Engineer: The target is a pterin-binding domain-containing protein from Flavobacteriales.

Target sequence: MLDPGFGFSKTVDQNYELMNNLEHFSKLNQPFLVGFSRKSMIYKVLNSSAKEALNGTTVLNTIGLLKGASVLRVHDVKEAREVITLVEKIKT

Starting binder: RRRRRFRVIIVKVDEDDEAVDRVIRRVIRRFVRRRREGRLDERDRELRVEAETADGREVRFTLVLTFSED

In silico complex, binder last:
Amino acid sequence: MLDPGFGFSKTVDQNYELMNNLEHFSKLNQPFLVGFSRKSMIYKVLNSSAKEALNGTTVLNTIGLLKGASVLRVHDVKEAREVITLVEKIKT
Amino acid sequence: RRRRRFRVIIVKVDEDDEAVDRVIRRVIRRFVRRRREGRLDERDRELRVEAETADGREVRFTLVLTFSED
């Protein structure tokens, strides 16, 4: 299982560069994990806090799933289930 | 044959440290392997996992398994 490592010793710009290259991970035919939930790559861009990052988390989870993510590491299960359900409808 | 494919796992965990992340990856890799081998129980849609980090801390997290049909 692949883990791109969002947040680990990366600047905000570096995290978004990694995000922009997620399709490379899906081409390896291995499941990969994304963990965007409440991270500084969200709240520093939005000038908010980790506590207020749910909407941004949902946005990035949606994009990650569209790029082929297999595992979502989250703090909020309800919203993650909703994203998966809707993305699955799009991909059917 | 392919109608109940494993698709996405939600991992609910509150801790954001590297030792916890290592445990989560190990557990998920095991579930992915079991899926590839056809050994997942389709009744297990939500699993509470208790594991121990390398430094001896107990970690609890929840796996929510989702499946789709081809």

Analyst: All structures and binding effects here are computed predictions, not laboratory measurements.

Engineer: Can the p.Ile9Leu + p.Asp16Asn + p.Asp21Val variant out-bind the starting design?

Analyst: No, it is predicted to fall short. In the binder's first strand, Leu9 keeps isoleucine's backbone hydrogen bonds to target Ser70 and Leu72. But binder Asp16, in a loop, and Asp21, in the helix, both give up salt bridges to target Arg73, which is the likelier cost.

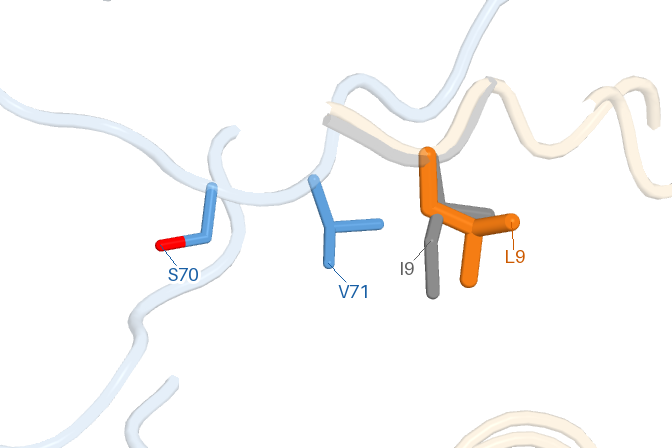
p.Ile9Leu beside target Ser70 and Val71, with the old side chain gray, the new one orange and target residues blue. The close-ups each come from a single predicted structure, whose polar contacts are dashed; the description keeps to bonds found in a majority of the models.

Engineer: Is p.Lys12Leu + p.Glu15Leu + p.Val64Gln a stronger binder?

Analyst: No, it is modelled as far weaker, with no reliable placement. In the parent, binder Lys12 lies against target His75 and Val77, Glu15's backbone bonds to target Arg73, and Val64 sits at the fringe. The responsible change can't be singled out.

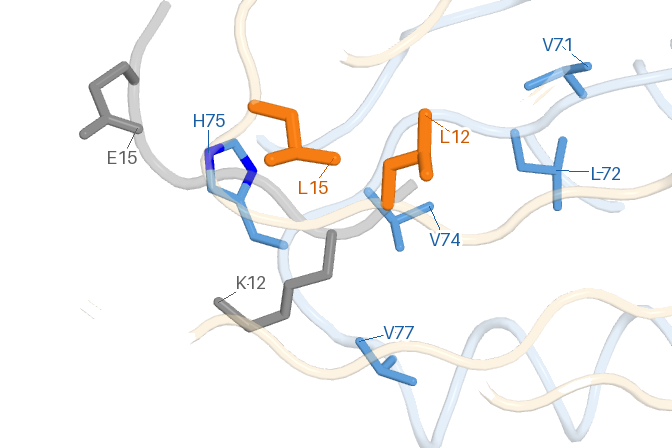
p.Lys12Leu and p.Glu15Leu near target Val74, His75 and Val77.

Engineer: Does p.Lys12Thr + p.Ser68Gly improve the binder?

Analyst: No, the prediction is worse. Binder Thr12 bonds to target Val74's backbone but misses His75, while binder Val13 loses its own backbone bond to Val74. Gly68 largely lets go of target Glu88. Lysine's longer chain may help seat the strand's end.

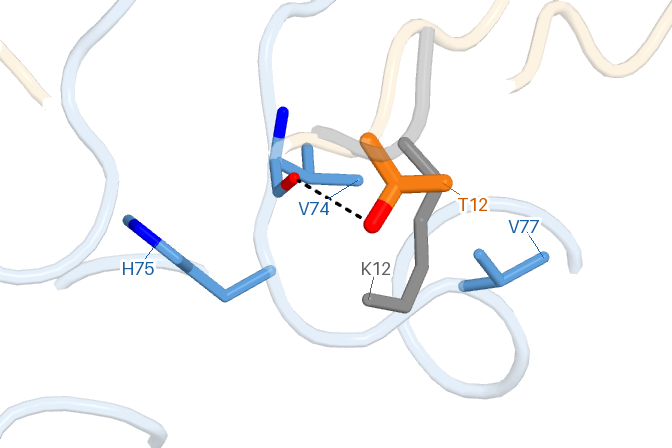
p.Lys12Thr with target Val74, His75 and Val77.

Engineer: Can p.Ile10Phe + p.Val11Ile beat the parent?

Analyst: No, it falls far short in the prediction, and its position is uncertain. Binder Ile10 normally nestles among target Val77, Ala80, Arg81 and Ile84, while Val11 pairs with the target's strand. Extra bulk at either position may crowd that seam.

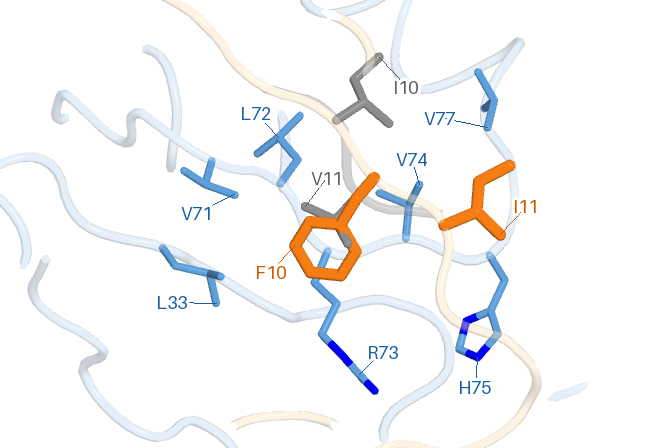
p.Ile10Phe and p.Val11Ile, laid onto the parent's pose, along target Val71 to His75.

Engineer: Is p.Val13Phe + p.Asp16Thr stronger?

Analyst: No, it is predicted to be weaker, without a trustworthy pose. Binder Val13 rests against target Arg73 in the parent, and Asp16 pairs with its charge. A bulky ring or the missing acid could disturb this spot.

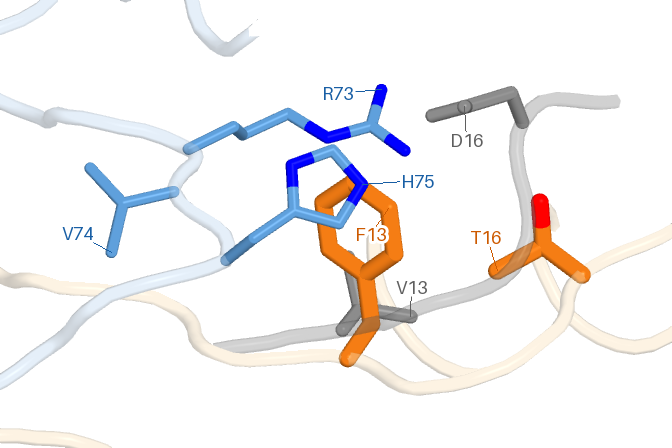
p.Val13Phe and p.Asp16Thr near target Arg73, Val74 and His75.

Engineer: Does p.Val8Pro + p.Ile9Met + p.Glu15Asp make a better binder?

Analyst: No, predicted binding is about the same. Binder Pro8 still touches target Leu65 and Ile84, and Met9 preserves the strand pairing. Met9 loses target Val71 and Asp15 loses Arg73, so the parent stays, though these contacts seem dispensable here.

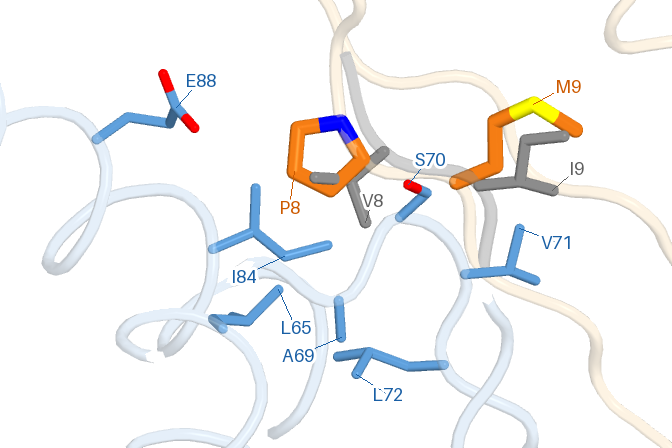
p.Val8Pro and p.Ile9Met near target Leu65, Ser70, Val71, Leu72 and Ile84.

Engineer: Can p.Asp21Arg + p.Ile24Val out-bind the parent?

Analyst: Yes, it is predicted to, and it becomes the parent. Binder Arg21 trades the Arg73 salt bridge for a hydrogen bond to target Phe6's backbone, despite nearby target Lys39's like charge. Binder Asp16 now pairs with Lys39, and the backbones of Val13 and Asp14 engage target Arg73. Val24 drops only a marginal contact, so the reorganized polar network probably explains the gain.

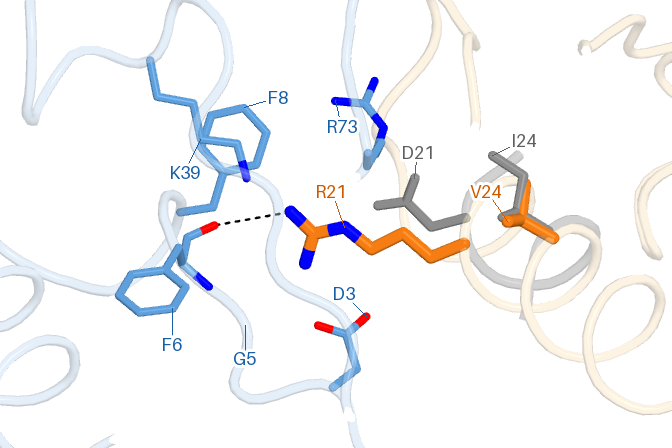
p.Asp21Arg and p.Ile24Val near target Phe6, Phe8, Lys39 and Arg73.

Engineer: Is p.Ile9Leu + p.Ile10Val + p.Val32Tyr a stronger binder?

Analyst: Yes, stronger in the prediction, and all three carry forward. In the binder's helix, Tyr32 reaches target Pro31 and Val71, where valine has no stable contact in the parent. Binder Val10 shifts toward target Val74, keeping Ala80, and Asp14's backbone gains target His75. Leu9 behaves like isoleucine. The ring's nonpolar coverage plausibly helps, but it isn't isolated.

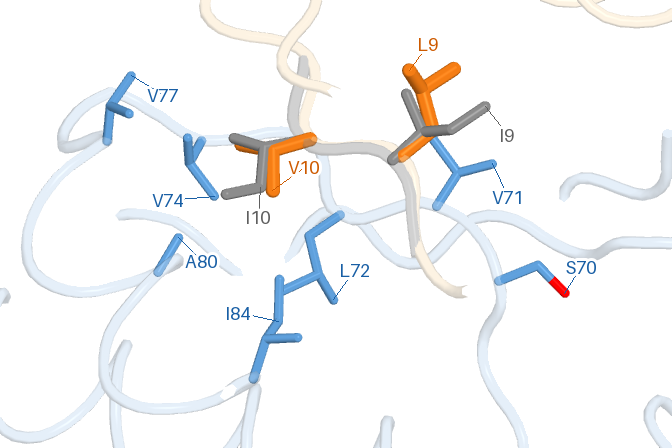
p.Ile10Val and p.Ile9Leu near target Val71, Leu72, Val74 and Ala80.

Engineer: Does p.Arg25Gln + p.Tyr32Asn + p.Val64Leu improve it?

Analyst: No, it is modelled as much worse. Binder Gln25 offers target Asp3 a hydrogen bond in place of arginine's salt bridge. Asn32 abandons target Pro31 and Val71, and binder Ile28 loses Val71 too. Leu64 retains target Val77, so a loosened helix is the likelier cause.

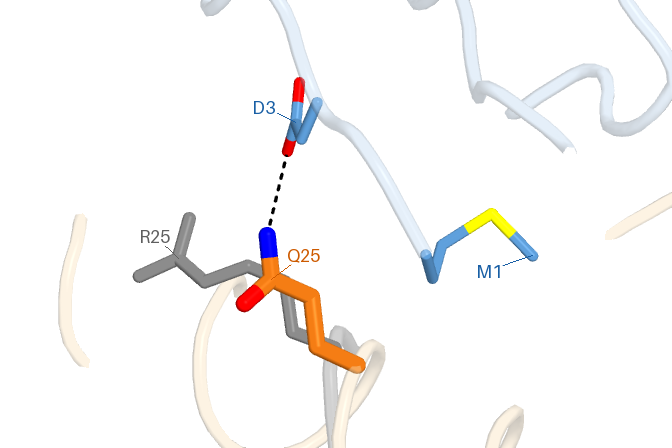
p.Arg25Gln beside target Met1 and Asp3.

Engineer: Can p.Val10Ala + p.Glu46Gln + p.Ser68Ala beat the parent?

Analyst: No, it is expected to fall short. Binder Ala10 only grazes target Val74 and Ala80, probably underfilling that hydrophobic space, and binder Arg7 loses its salt bridge to target Glu88. Position 46 has no lasting contact either way. New contacts from binder Ala68 and Phe6 apparently don't compensate.

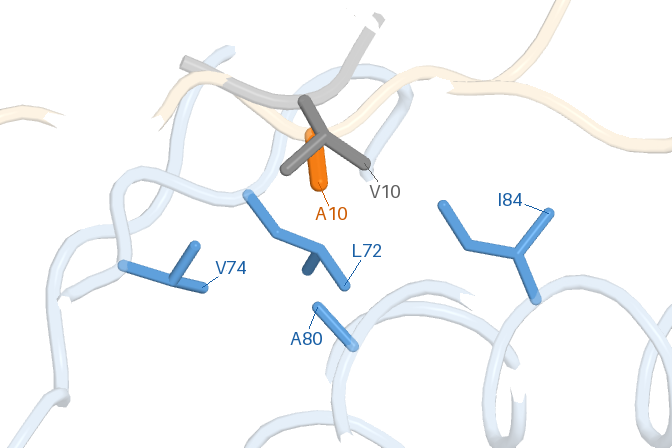
p.Val10Ala among target Leu72, Val74, Ala80 and Ile84.

Engineer: Is p.Arg21Thr + p.Ile28Leu stronger?

Analyst: No, its computed binding is weaker. Binder Thr21 bonds to target Arg73 but gives up arginine's contact with Phe8. Binder Leu28 keeps target Met1 and loses Val71. Contacts along the binder's first strand also disappear, suggesting that the helix helps position it.

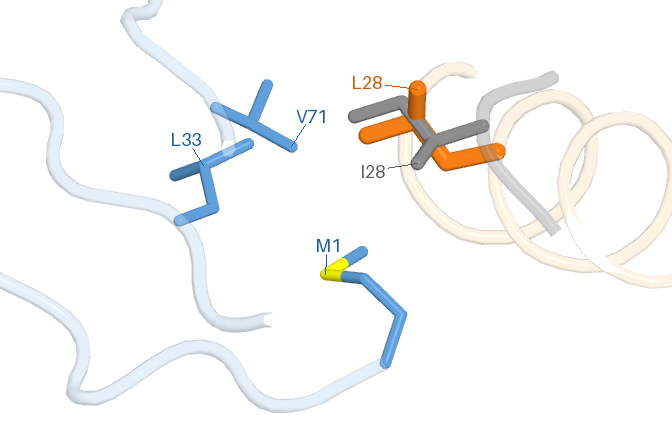
p.Ile28Leu near target Met1, Leu33 and Val71.

Engineer: Does p.Val8Arg + p.Val10Ile make a better binder?

Analyst: Yes, it is predicted to, making this the new parent. Binder Arg8 keeps valine's contacts with target Leu65 and Ile84, adding a hydrogen bond to Ala69's backbone and a salt bridge to Glu88, although target Lys91 is close. Arginine's greasy stem and charged tip suit such a mixed surface. Restored binder Ile10 trades target Val74 for Arg81 and Ile84. Either change may contribute.

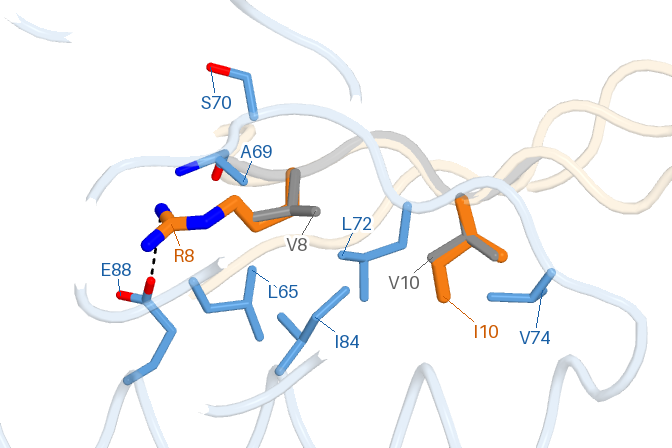
p.Val8Arg and p.Val10Ile near target Leu65, Ala69, Ile84 and Glu88.

Engineer: Can p.Lys12Thr + p.Arg25Leu + p.Val64Ile out-bind that?

Analyst: No, the prediction has it falling short. Binder Leu25 touches target Asp3 but cannot pair with its charge. Thr12 loses target His75, and the backbone bonds from binder Val13 and Asp14 to target Val74 and His75 disappear. Binder Ile64 simply keeps target Val77.

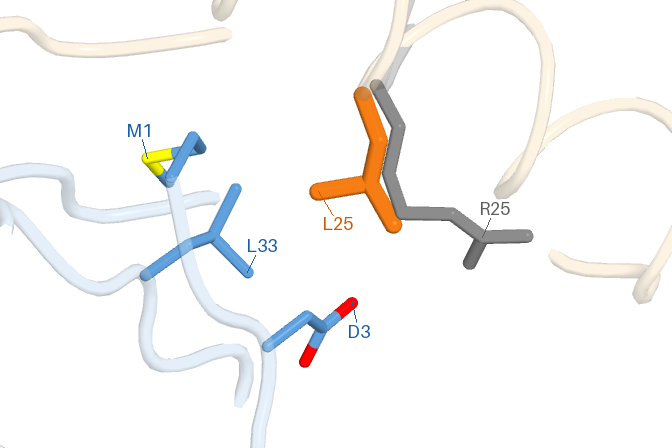
p.Arg25Leu near target Met1, Asp3 and Leu33.

Engineer: Is p.Leu9Asn + p.Asp16Phe a stronger binder?

Analyst: No, it is predicted to be far weaker, with no dependable binding arrangement. The parent's Leu9 covers target Val71, and its Asp16 bridges target Lys39 and Arg73. A polar group on the greasy patch and a ring between positive charges both look ill suited.

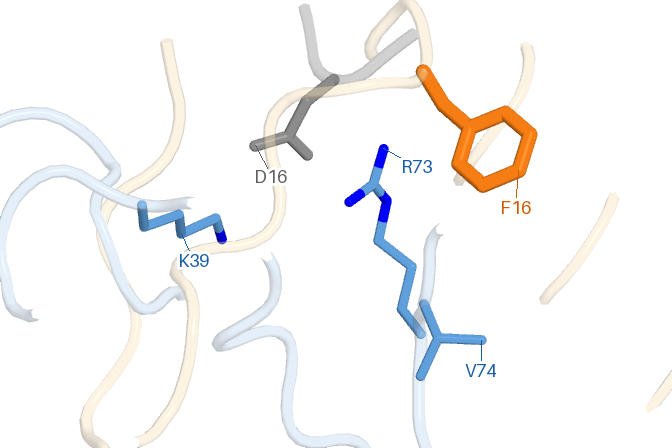
p.Asp16Phe, laid onto the parent's pose, near target Lys39, Arg73 and Val74.

Engineer: Does p.Lys12Thr + p.Arg25Leu improve the binder?

Analyst: No, it is modelled as worse. The salt bridge to target Asp3 and the backbone bonds at the strand's end vanish again, so those losses don't require p.Val64Ile. Every step with binder Thr12 loses Val13's bond to target Val74, which implicates threonine.

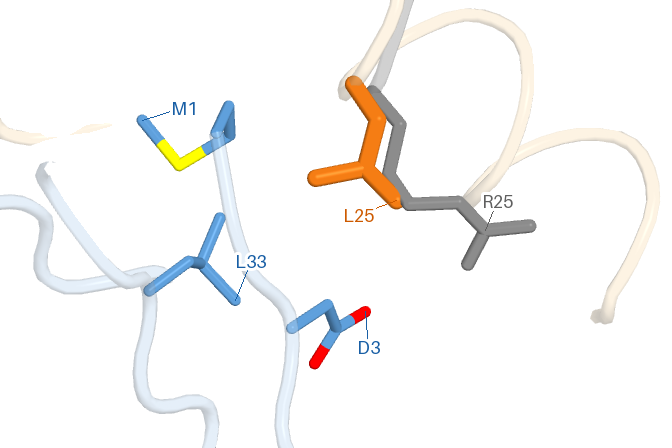
p.Arg25Leu beside target Met1 and Asp3.

Engineer: Can p.Arg3Ile + p.Glu15Gly + p.Arg25Leu beat the parent?

Analyst: No, it is predicted to fall short. Binder position 3 stays off the interface, and Gly15 keeps the backbone bond to target Arg73. Binder Tyr32 picks up target Met1, but Leu25 loses both Met1 and the Asp3 salt bridge. With Lys12 intact, suspicion falls on losing Arg25, though glycine's flexibility could contribute.

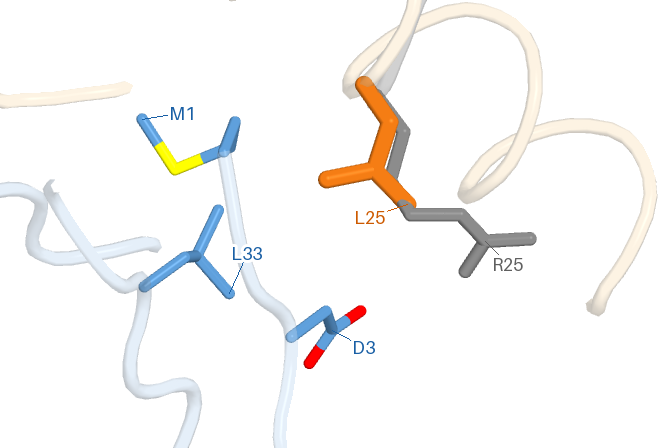
p.Arg25Leu with target Met1, Asp3 and Leu33.

Engineer: Which design is best overall?

Analyst: The one carrying p.Val8Arg + p.Ile9Leu + p.Asp21Arg + p.Ile24Val + p.Val32Tyr. It is predicted to bind far better than the start, with a confidently modelled interface.

Final binder: RRRRRFRRLIVKVDEDDEAVRRVVRRVIRRFYRRRREGRLDERDRELRVEAETADGREVRFTLVLTFSED

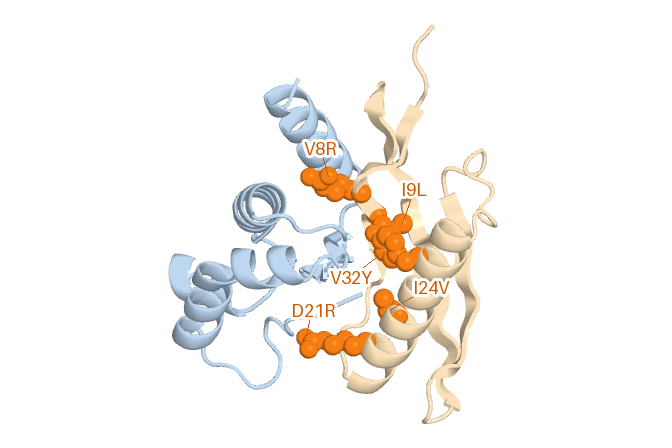
The final complex, with the target pale blue, the binder pale orange and side chains that differ from the start as orange spheres.

Engineer: What does this target want from a binder?

Analyst: The predictions favor a strand whose positions 9, 11 and 13 pair by backbone with target Ser70, Leu72 and Val74. Along it, they favor arginine at 8 reaching target Glu88, a nonpolar residue at 9, isoleucine or valine at 10, valine at 11 and 13, and lysine at 12. Beyond it, binder Asp16 suits target Lys39 and Arg73. In the helix, Arg21 reaches target Phe6 and Phe8, Arg25 pairs with target Asp3, and Ile28 and Tyr32 cover the nonpolar patch around target Val71.

Most changes come in groups, so individual effects remain inferences. Still, the predictions argue against aromatic rings at binder positions 10 and 13, alanine at 10, asparagine at 9 or 32, threonine at 12, and removing the charge at 16 or 25.